The starting design is a 116-residue nanobody that sits against a helix and a neighbouring strand of RaiA, a ribosome-associated translation inhibitor from a Chlorobiota bacterium. Every structure and binding outcome here is computed rather than measured.

Target sequence: MKFTITARHFKAWLELQDTLELKAIQFSKAHPHVTSTEVVLSEEHNKEVEFIVHVNHHVLNSKDSGHDFDKAIHAATDKMMAQLRKLREKQSDYRRM

Starting nanobody, numbered sequentially rather than by an antibody scheme: EVKLVESGGGLVQPGGSLRLSCAASGSISSFLIMGWYRQTPGKQRDLVADIFDDGTTIYGDSVKGRFTISRDNTKNTVYLQMNSLKPEDTAVYYCYGFDGSGRDYWGQGTQVTVSS

This is the structural model for those sequences.
Amino acid sequence: MKFTITARHFKAWLELQDTLELKAIQFSKAHPHVTSTEVVLSEEHNKEVEFIVHVNHHVLNSKDSGHDFDKAIHAATDKMMAQLRKLREKQSDYRRM
Amino acid sequence: EVKLVESGGGLVQPGGSLRLSCAASGSISSFLIMGWYRQTPGKQRDLVADIFDDGTTIYGDSVKGRFTISRDNTKNTVYLQMNSLKPEDTAVYYCYGFDGSGRDYWGQGTQVTVSS
Repeated sequence: MKFTITARHFKAWLELQDTLELKAIQFSKAHPHVTSTEVVLSEEHNKEVEFIVHVNHHVLNSKDSGHDFDKAIHAATDKMMAQLRKLREKQSDYRRM
Repeated sequence: EVKLVESGGGLVQPGGSLRLSCAASGSISSFLIMGWYRQTPGKQRDLVADIFDDGTTIYGDSVKGRFTISRDNTKNTVYLQMNSLKPEDTAVYYCYGFDGSGRDYWGQGTQVTVSS
């Protein structure tokens, strides 16, 4: 699974990078066909986190913001996990045409 | 926030056709899944059709080959073309959506009645 972080106009510190890597691992455990996770960070107004996760042909996005990255990460993670779980639930039978 | 409104239901003879429409009050481009479910009194809602963001589809076994789901993102509308209708297709049909925030959306339903 490919993992990348892009921090817009700042340098992401080590603890932030470690937290985001753990979230990428969490996404990969939620669906067997996750191929990449990209994280885009911004702090121009609020702390903003966007996750971009590829699952086969699907490109899943989640984005949120907050006063700190911990809140933004938590909210964006919840959105991504809901999408991954729903996609896995719908695909469990492999009855797609 | 987004509201789903079904239309196109009604009374039709066996063997007939209907086209259901589901209009969204906002953009459906962020929806991972749009779909149709149906319910008869006293039973749970059953899957009729799902269409995913990549255009792939899943159909319930009883409607495969007869029903076609499609999605028009420019009109924020989802369609269900129902052909070769049978009395057992009689139900309330609900539009369904699942967005990028993890929320489920349901319409109010439209009645389809197949009877001679």

On the helix, RaiA's K86 forms a salt bridge with the binder's D104, and RaiA's K90 forms another with the binder's D50. The binder's L32, I33, F52 and F98 lie against the same helix, while its CDR2 loop also reaches target H58. Each mutant is built on the best design so far, the incumbent, and compared with it. All edits are to the binder.

D104→L replaces the CDR3 aspartate that pairs with target K86. In which direction, if any, does binding move?

Result: Downward, with predicted binding deteriorating sharply. No reliable bound arrangement emerges, probably because leucine has no charge to offer the lysine.

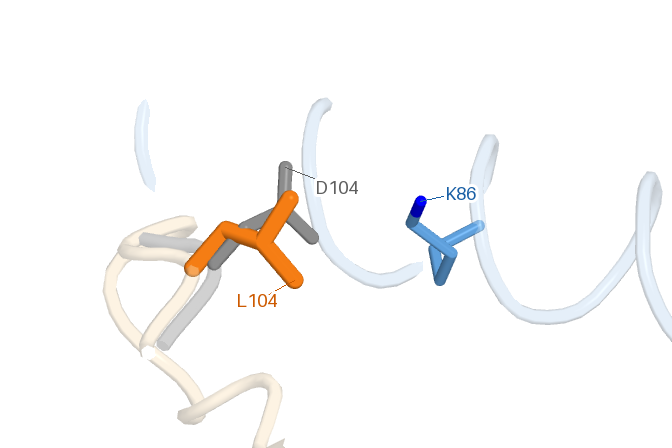
D104→L overlaid on the earlier pose beside target K86, with the old side chain gray, the new one orange and target residues blue. Dashes in these pictures mark polar contacts in a single prediction; a bond that most other predictions lack is treated as absent in the text.

Y96→P removes a tyrosine at the base of CDR3 that hydrogen-bonds to target K86. How does binding shift, if at all?

Result: It shifts far downward in the prediction. The nanobody finds no settled position. Proline cannot make that bond and may also distort the backbone.

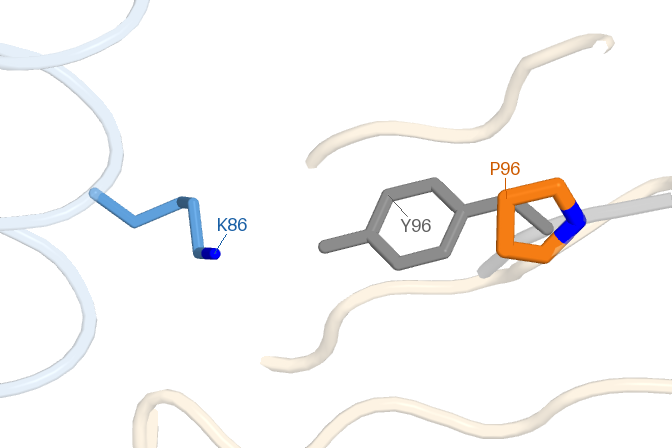
Y96→P overlaid on the earlier pose, with target K86.

D50→N and I58→L change two CDR2 residues, the first salt-bridged to target K90 and the second only grazing it. How do they alter the interaction?

Result: The modelled interaction is greatly diminished, with no dependable docking. The lost charge is the likelier cause, though neither edit is tested alone.

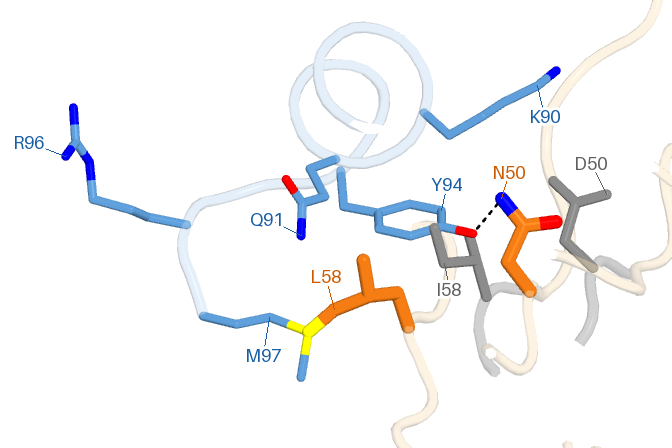
D50→N and I58→L, with target K90, Q91, Y94, R96 and M97.

F52→K replaces a CDR2 ring resting against target H58, L87 and K90. Is it affinity-enhancing, affinity-reducing or neutral?

Result: Strongly affinity-reducing, by prediction. The complex becomes uncertain, plausibly because a broad nonpolar surface gives way to a positive charge beside a target lysine.

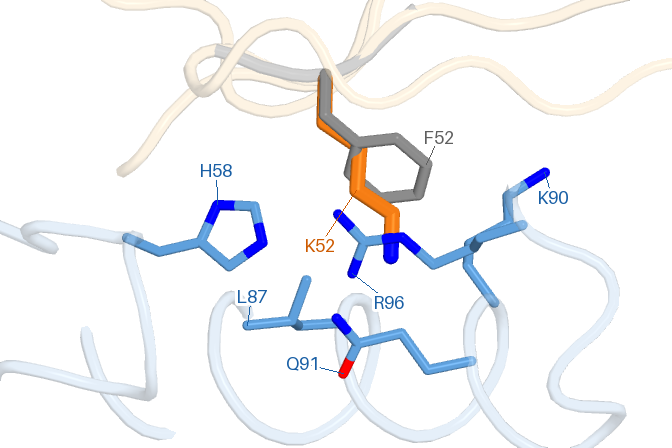
F52→K overlaid on the earlier pose, among target residues including H58, L87 and K90.

I33→A trims a CDR1 side chain touching target K86 and K90, while F98→L shrinks a CDR3 side chain touching target A82, Q83 and K86. Which way does binding go?

Result: Steeply downward in the model, which cannot place the binder reliably. Both edits remove nonpolar bulk from against the helix, so either could be responsible.

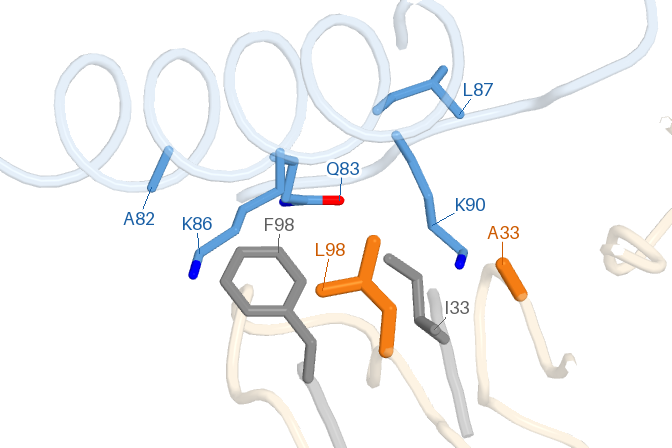
I33→A and F98→L, with target A82, Q83, K86, L87 and K90.

D104→N swaps the acid paired with target K86 for a similarly shaped amide. Does binding shift?

Result: It is predicted to shift far downward, leaving no clear binding mode. Since asparagine keeps the size and can still hydrogen-bond, the charge itself appears to matter.

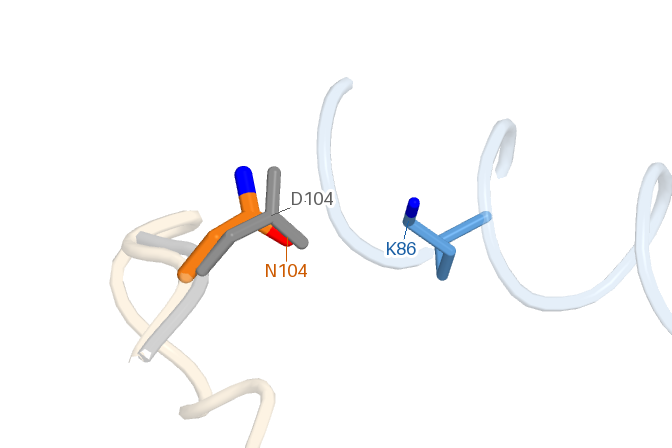
D104→N overlaid on the earlier pose, with target K86.

G102→T adds a branched side chain where CDR3 just brushes target A82. What happens to the interaction?

Result: The computed interaction is much diminished, and the placement is unreliable. So faint a contact explains little; perhaps the loop needs glycine's flexibility or small size.

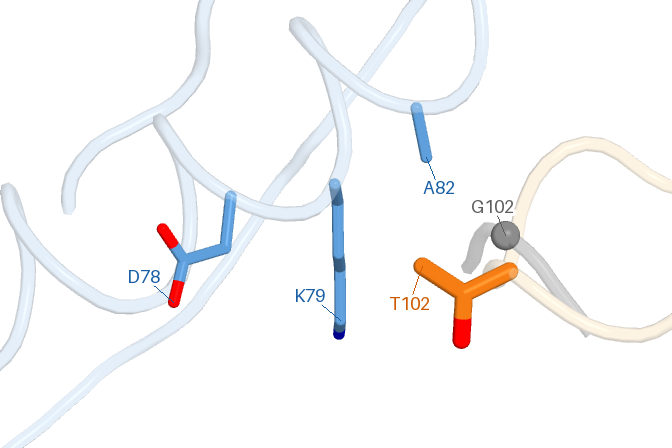
G102→T, with target D78, K79 and A82.

T56→I changes a CDR2 residue with no consistent target contact, and Y96→W enlarges the ring that hydrogen-bonds to target K86. How should the pair be classed?

Result: Severely affinity-reducing in the model, with no convincing complex. Losing the tyrosine hydroxyl would fit the proline result too, but T56→I may contribute.

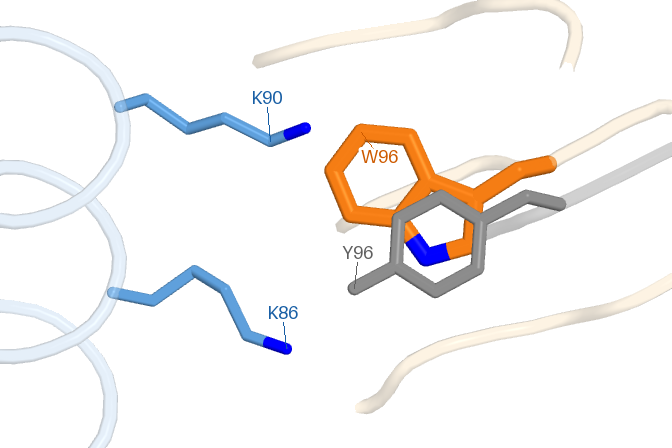
Y96→W, with target K86 and K90.

L32→E puts an acid where CDR1 leans on target Q83, and G102→F puts a ring where CDR3 skims target A82. In which direction does binding move?

Result: Downward, as predicted binding deteriorates badly and the docking becomes doubtful. Burying a charge could be costly, as could losing the glycine again.

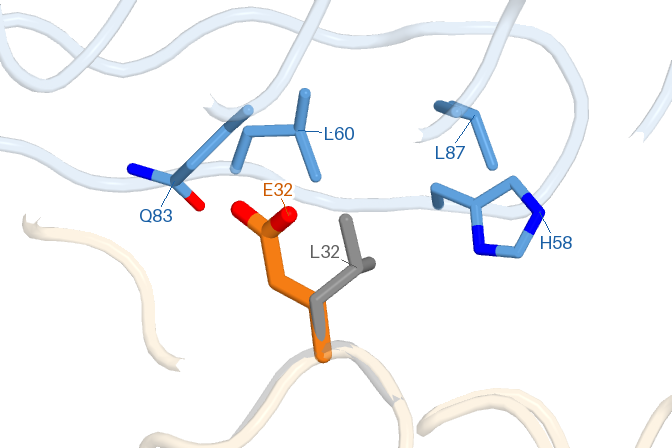
L32→E overlaid on the earlier pose, with target H58, L60, Q83 and L87.

G100→R gives a long side chain to a CDR3 position whose backbone hydrogen-bonds to target Q83. How does binding shift, if at all?

Result: It shifts upward in the prediction, and this mutant becomes the incumbent. Arginine keeps the backbone bond, lies against target Q83 and hydrogen-bonds to the backbone of target V59. That reach to the strand seems to outweigh two lost contacts, binder I33 with target K86 and binder D54 with target H58.

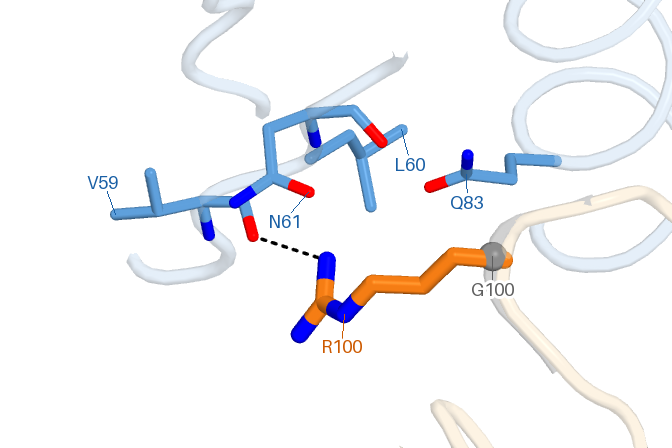
G100→R, with target V59, L60, N61 and Q83.

D104→F trades the acid bridging to target K86 for an aromatic ring. How does this alter the interaction?

Result: The predicted interaction is diminished. The nanobody docks differently, with the ring against target I25, Q26 and K29, suggesting that the salt bridge helps hold the original orientation.

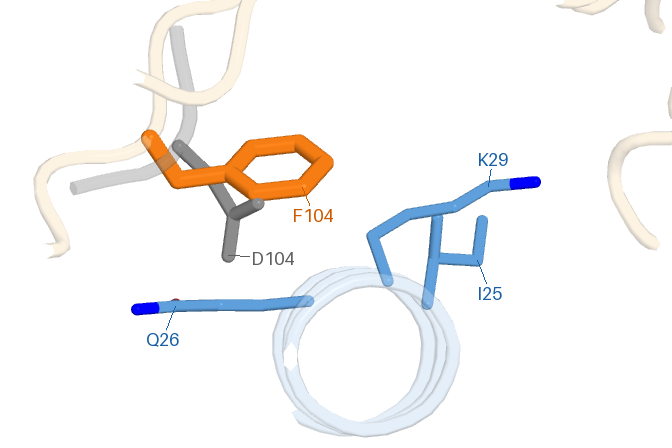
D104→F, with the old binder overlaid on the new pose near target I25, Q26 and K29.

I33→N makes a residue touching target K90 polar, while F98→L removes the ring lying on target Q83 and K86. Enhancing, reducing or neutral?

Result: Heavily affinity-reducing, as computed, with no trustworthy arrangement. Thinner nonpolar cover over the lysine stems is a plausible cause, but the edits cannot be separated.

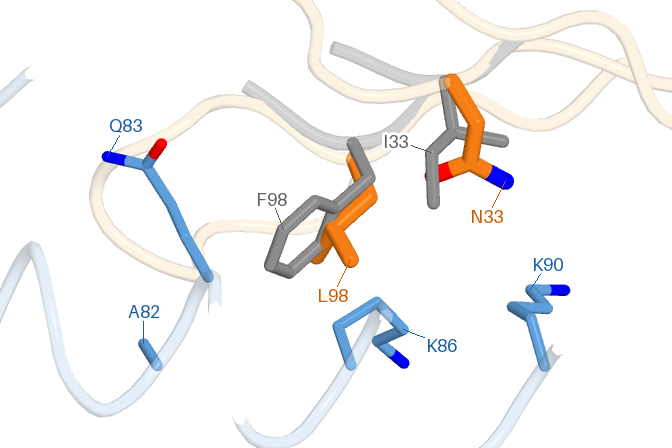
I33→N and F98→L overlaid on the earlier pose, with target A82, Q83, K86 and K90.

I33→W enlarges the CDR1 side chain resting on target K90. Which way does binding go?

Result: Far downward, by prediction. Tryptophan touches both target K86 and K90, and binder R100 gains contact with target N61. These gains do not explain the loss, though the ring may be too bulky to fit comfortably.

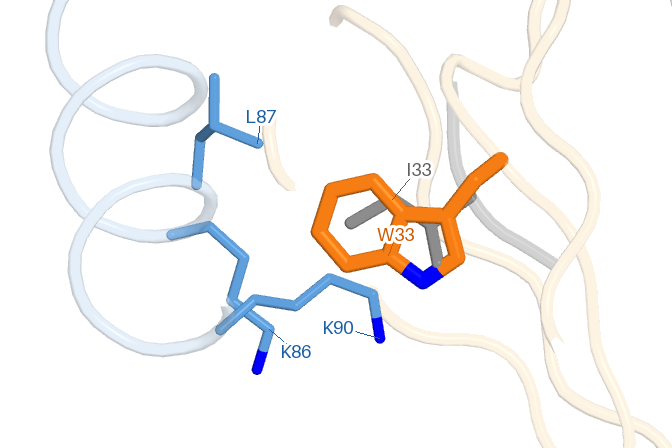
I33→W, with target K86, L87 and K90.

S101→G removes a small CDR3 side chain that meets target K79. Does binding shift?

Result: It doesn't shift appreciably in the model, so the incumbent keeps its serine. Glycine only grazes target K79, suggesting that this contact contributes little.

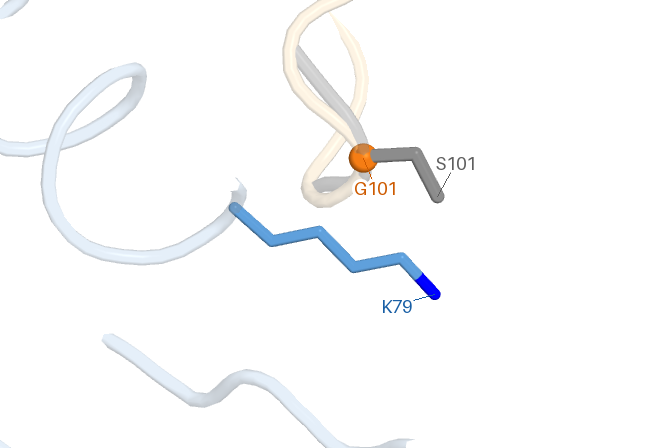
S101→G, with target K79.

D53→E lengthens a CDR2 acid now only skimming target H58 and V59, and R100→N shortens the residue bonded to target V59 and Q83. What happens to the interaction?

Result: The modelled interaction is enhanced, and both edits enter the incumbent. Glutamate rests against target H58 and hydrogen-bonds to it. Asparagine keeps the backbone bond to target Q83 and bonds to target N61 in place of V59, while binder I33 regains target K86. Both lengths may suit the strand better, but this mutant cannot apportion the credit.

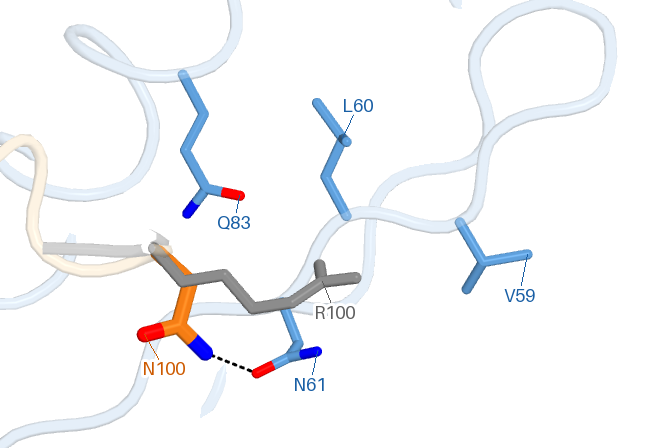
R100→N, with target V59, L60, N61 and Q83.

E53→D shortens the acid bonded to target H58, and F98→L takes the ring off target Q83 and K86. Which category fits?

Result: Strongly affinity-reducing in the prediction, without a well-defined complex. Every mutant containing F98→L has fared badly, which implicates the ring, although that edit never appears alone.

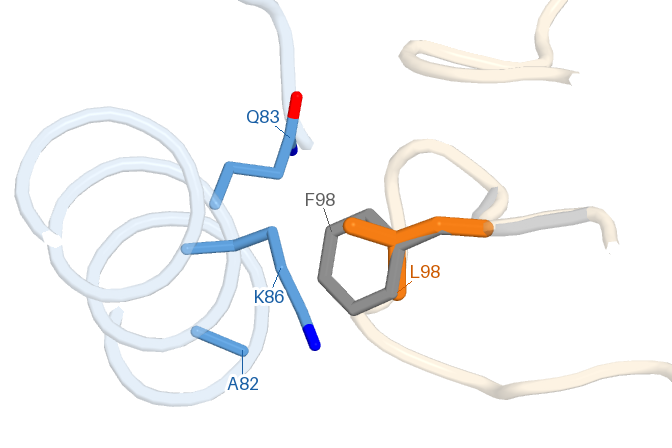
F98→L overlaid on the earlier pose, with target A82, Q83 and K86.

N100→R restores arginine in place of the asparagine bonded to target N61 and Q83. In which direction does binding move?

Result: Sharply downward, as computed, and the binder has no reliable placement. Arginine helped when the binder carried D53 but does poorly alongside E53, so the two positions seem interdependent. The contacts do not reveal why.

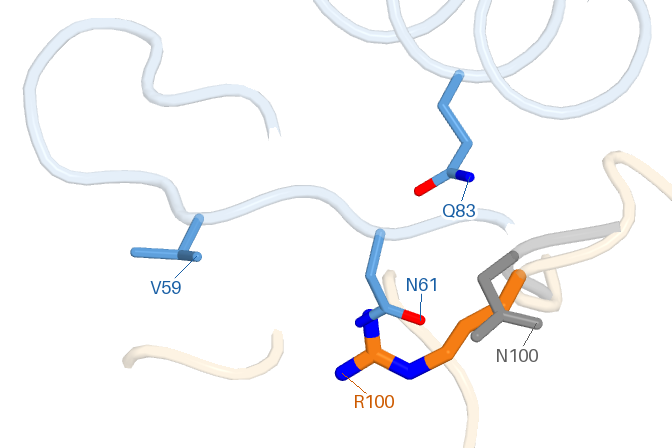
N100→R overlaid on the earlier pose, with target V59, N61 and Q83.

Y59→H changes a CDR2 residue that makes no lasting contact with RaiA. How does binding shift, if at all?

Result: Predicted binding stays about level, and the incumbent stands. Histidine does not engage the target either, which probably explains the indifference.

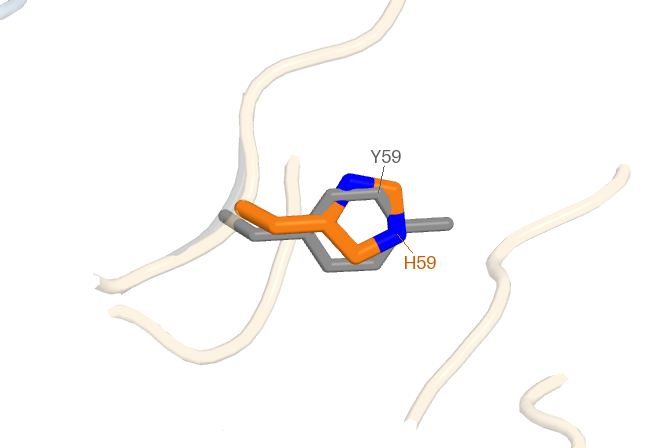
Y59→H, with no target residue near enough to draw.

I58→Y places an aromatic side chain where CDR2 lightly brushes target K90. How does it alter the interaction?

Result: The predicted interaction is enhanced, making this the incumbent. The new ring settles against target Y94, which also gains contact with binder L47 and D50, including a hydrogen bond to the latter. Binder F52 loses its contact with target K90, but engaging the next helical turn apparently more than compensates.

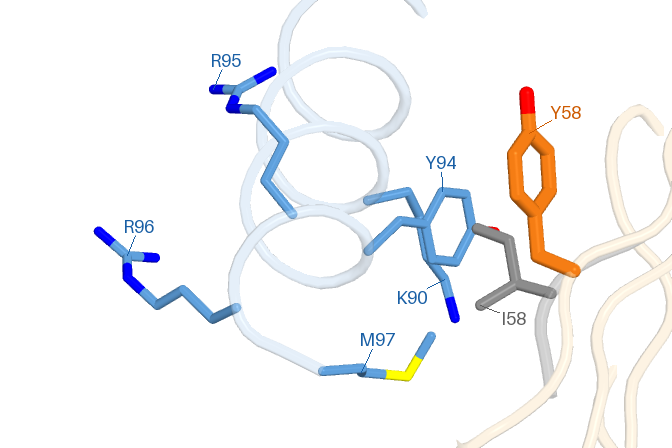
I58→Y, with target K90, Y94, R95, R96 and M97.

That mutant is the best design overall. It carries D53→E, I58→Y and G100→N, has a confidently modelled interface, and is predicted to bind far better than the start.

Final sequence: EVKLVESGGGLVQPGGSLRLSCAASGSISSFLIMGWYRQTPGKQRDLVADIFEDGTTYYGDSVKGRFTISRDNTKNTVYLQMNSLKPEDTAVYYCYGFDNSGRDYWGQGTQVTVSS

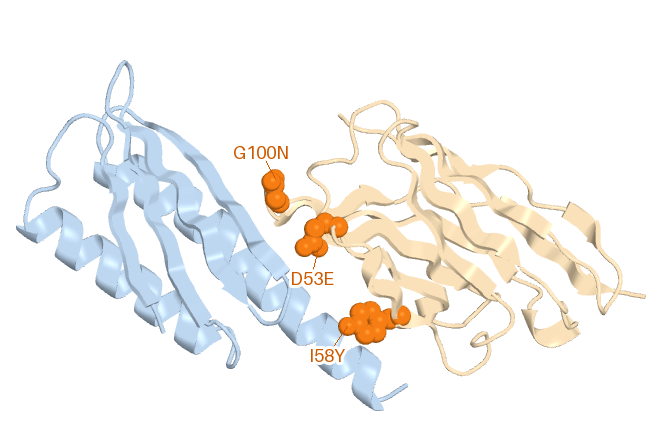
The final complex, with RaiA pale blue, the nanobody pale orange and side chains that differ from the start as orange spheres.

Against RaiA, the predictions favor a binder that meets the helix lysines with acids: binder D104 for target K86 and, less directly tested, binder D50 for target K90. Around them they favor nonpolar packing, with a medium-sized side chain at binder position 33 and aromatic rings at 52 and probably 98. The binder's Y96 and G102 also look worth keeping, although neither is a steady contact in the final model.

The predicted gains lie at the edges of that core. A tyrosine at binder position 58 reaches target Y94, while glutamate at 53 and asparagine at 100, taken together, supply hydrogen bonds to target H58 and N61 on the strand. The predictions argue against neutralising the lysines' partners, putting lysine at binder position 52 or tryptophan at 33, shrinking 33 and 98 together, and combining binder R100 with E53.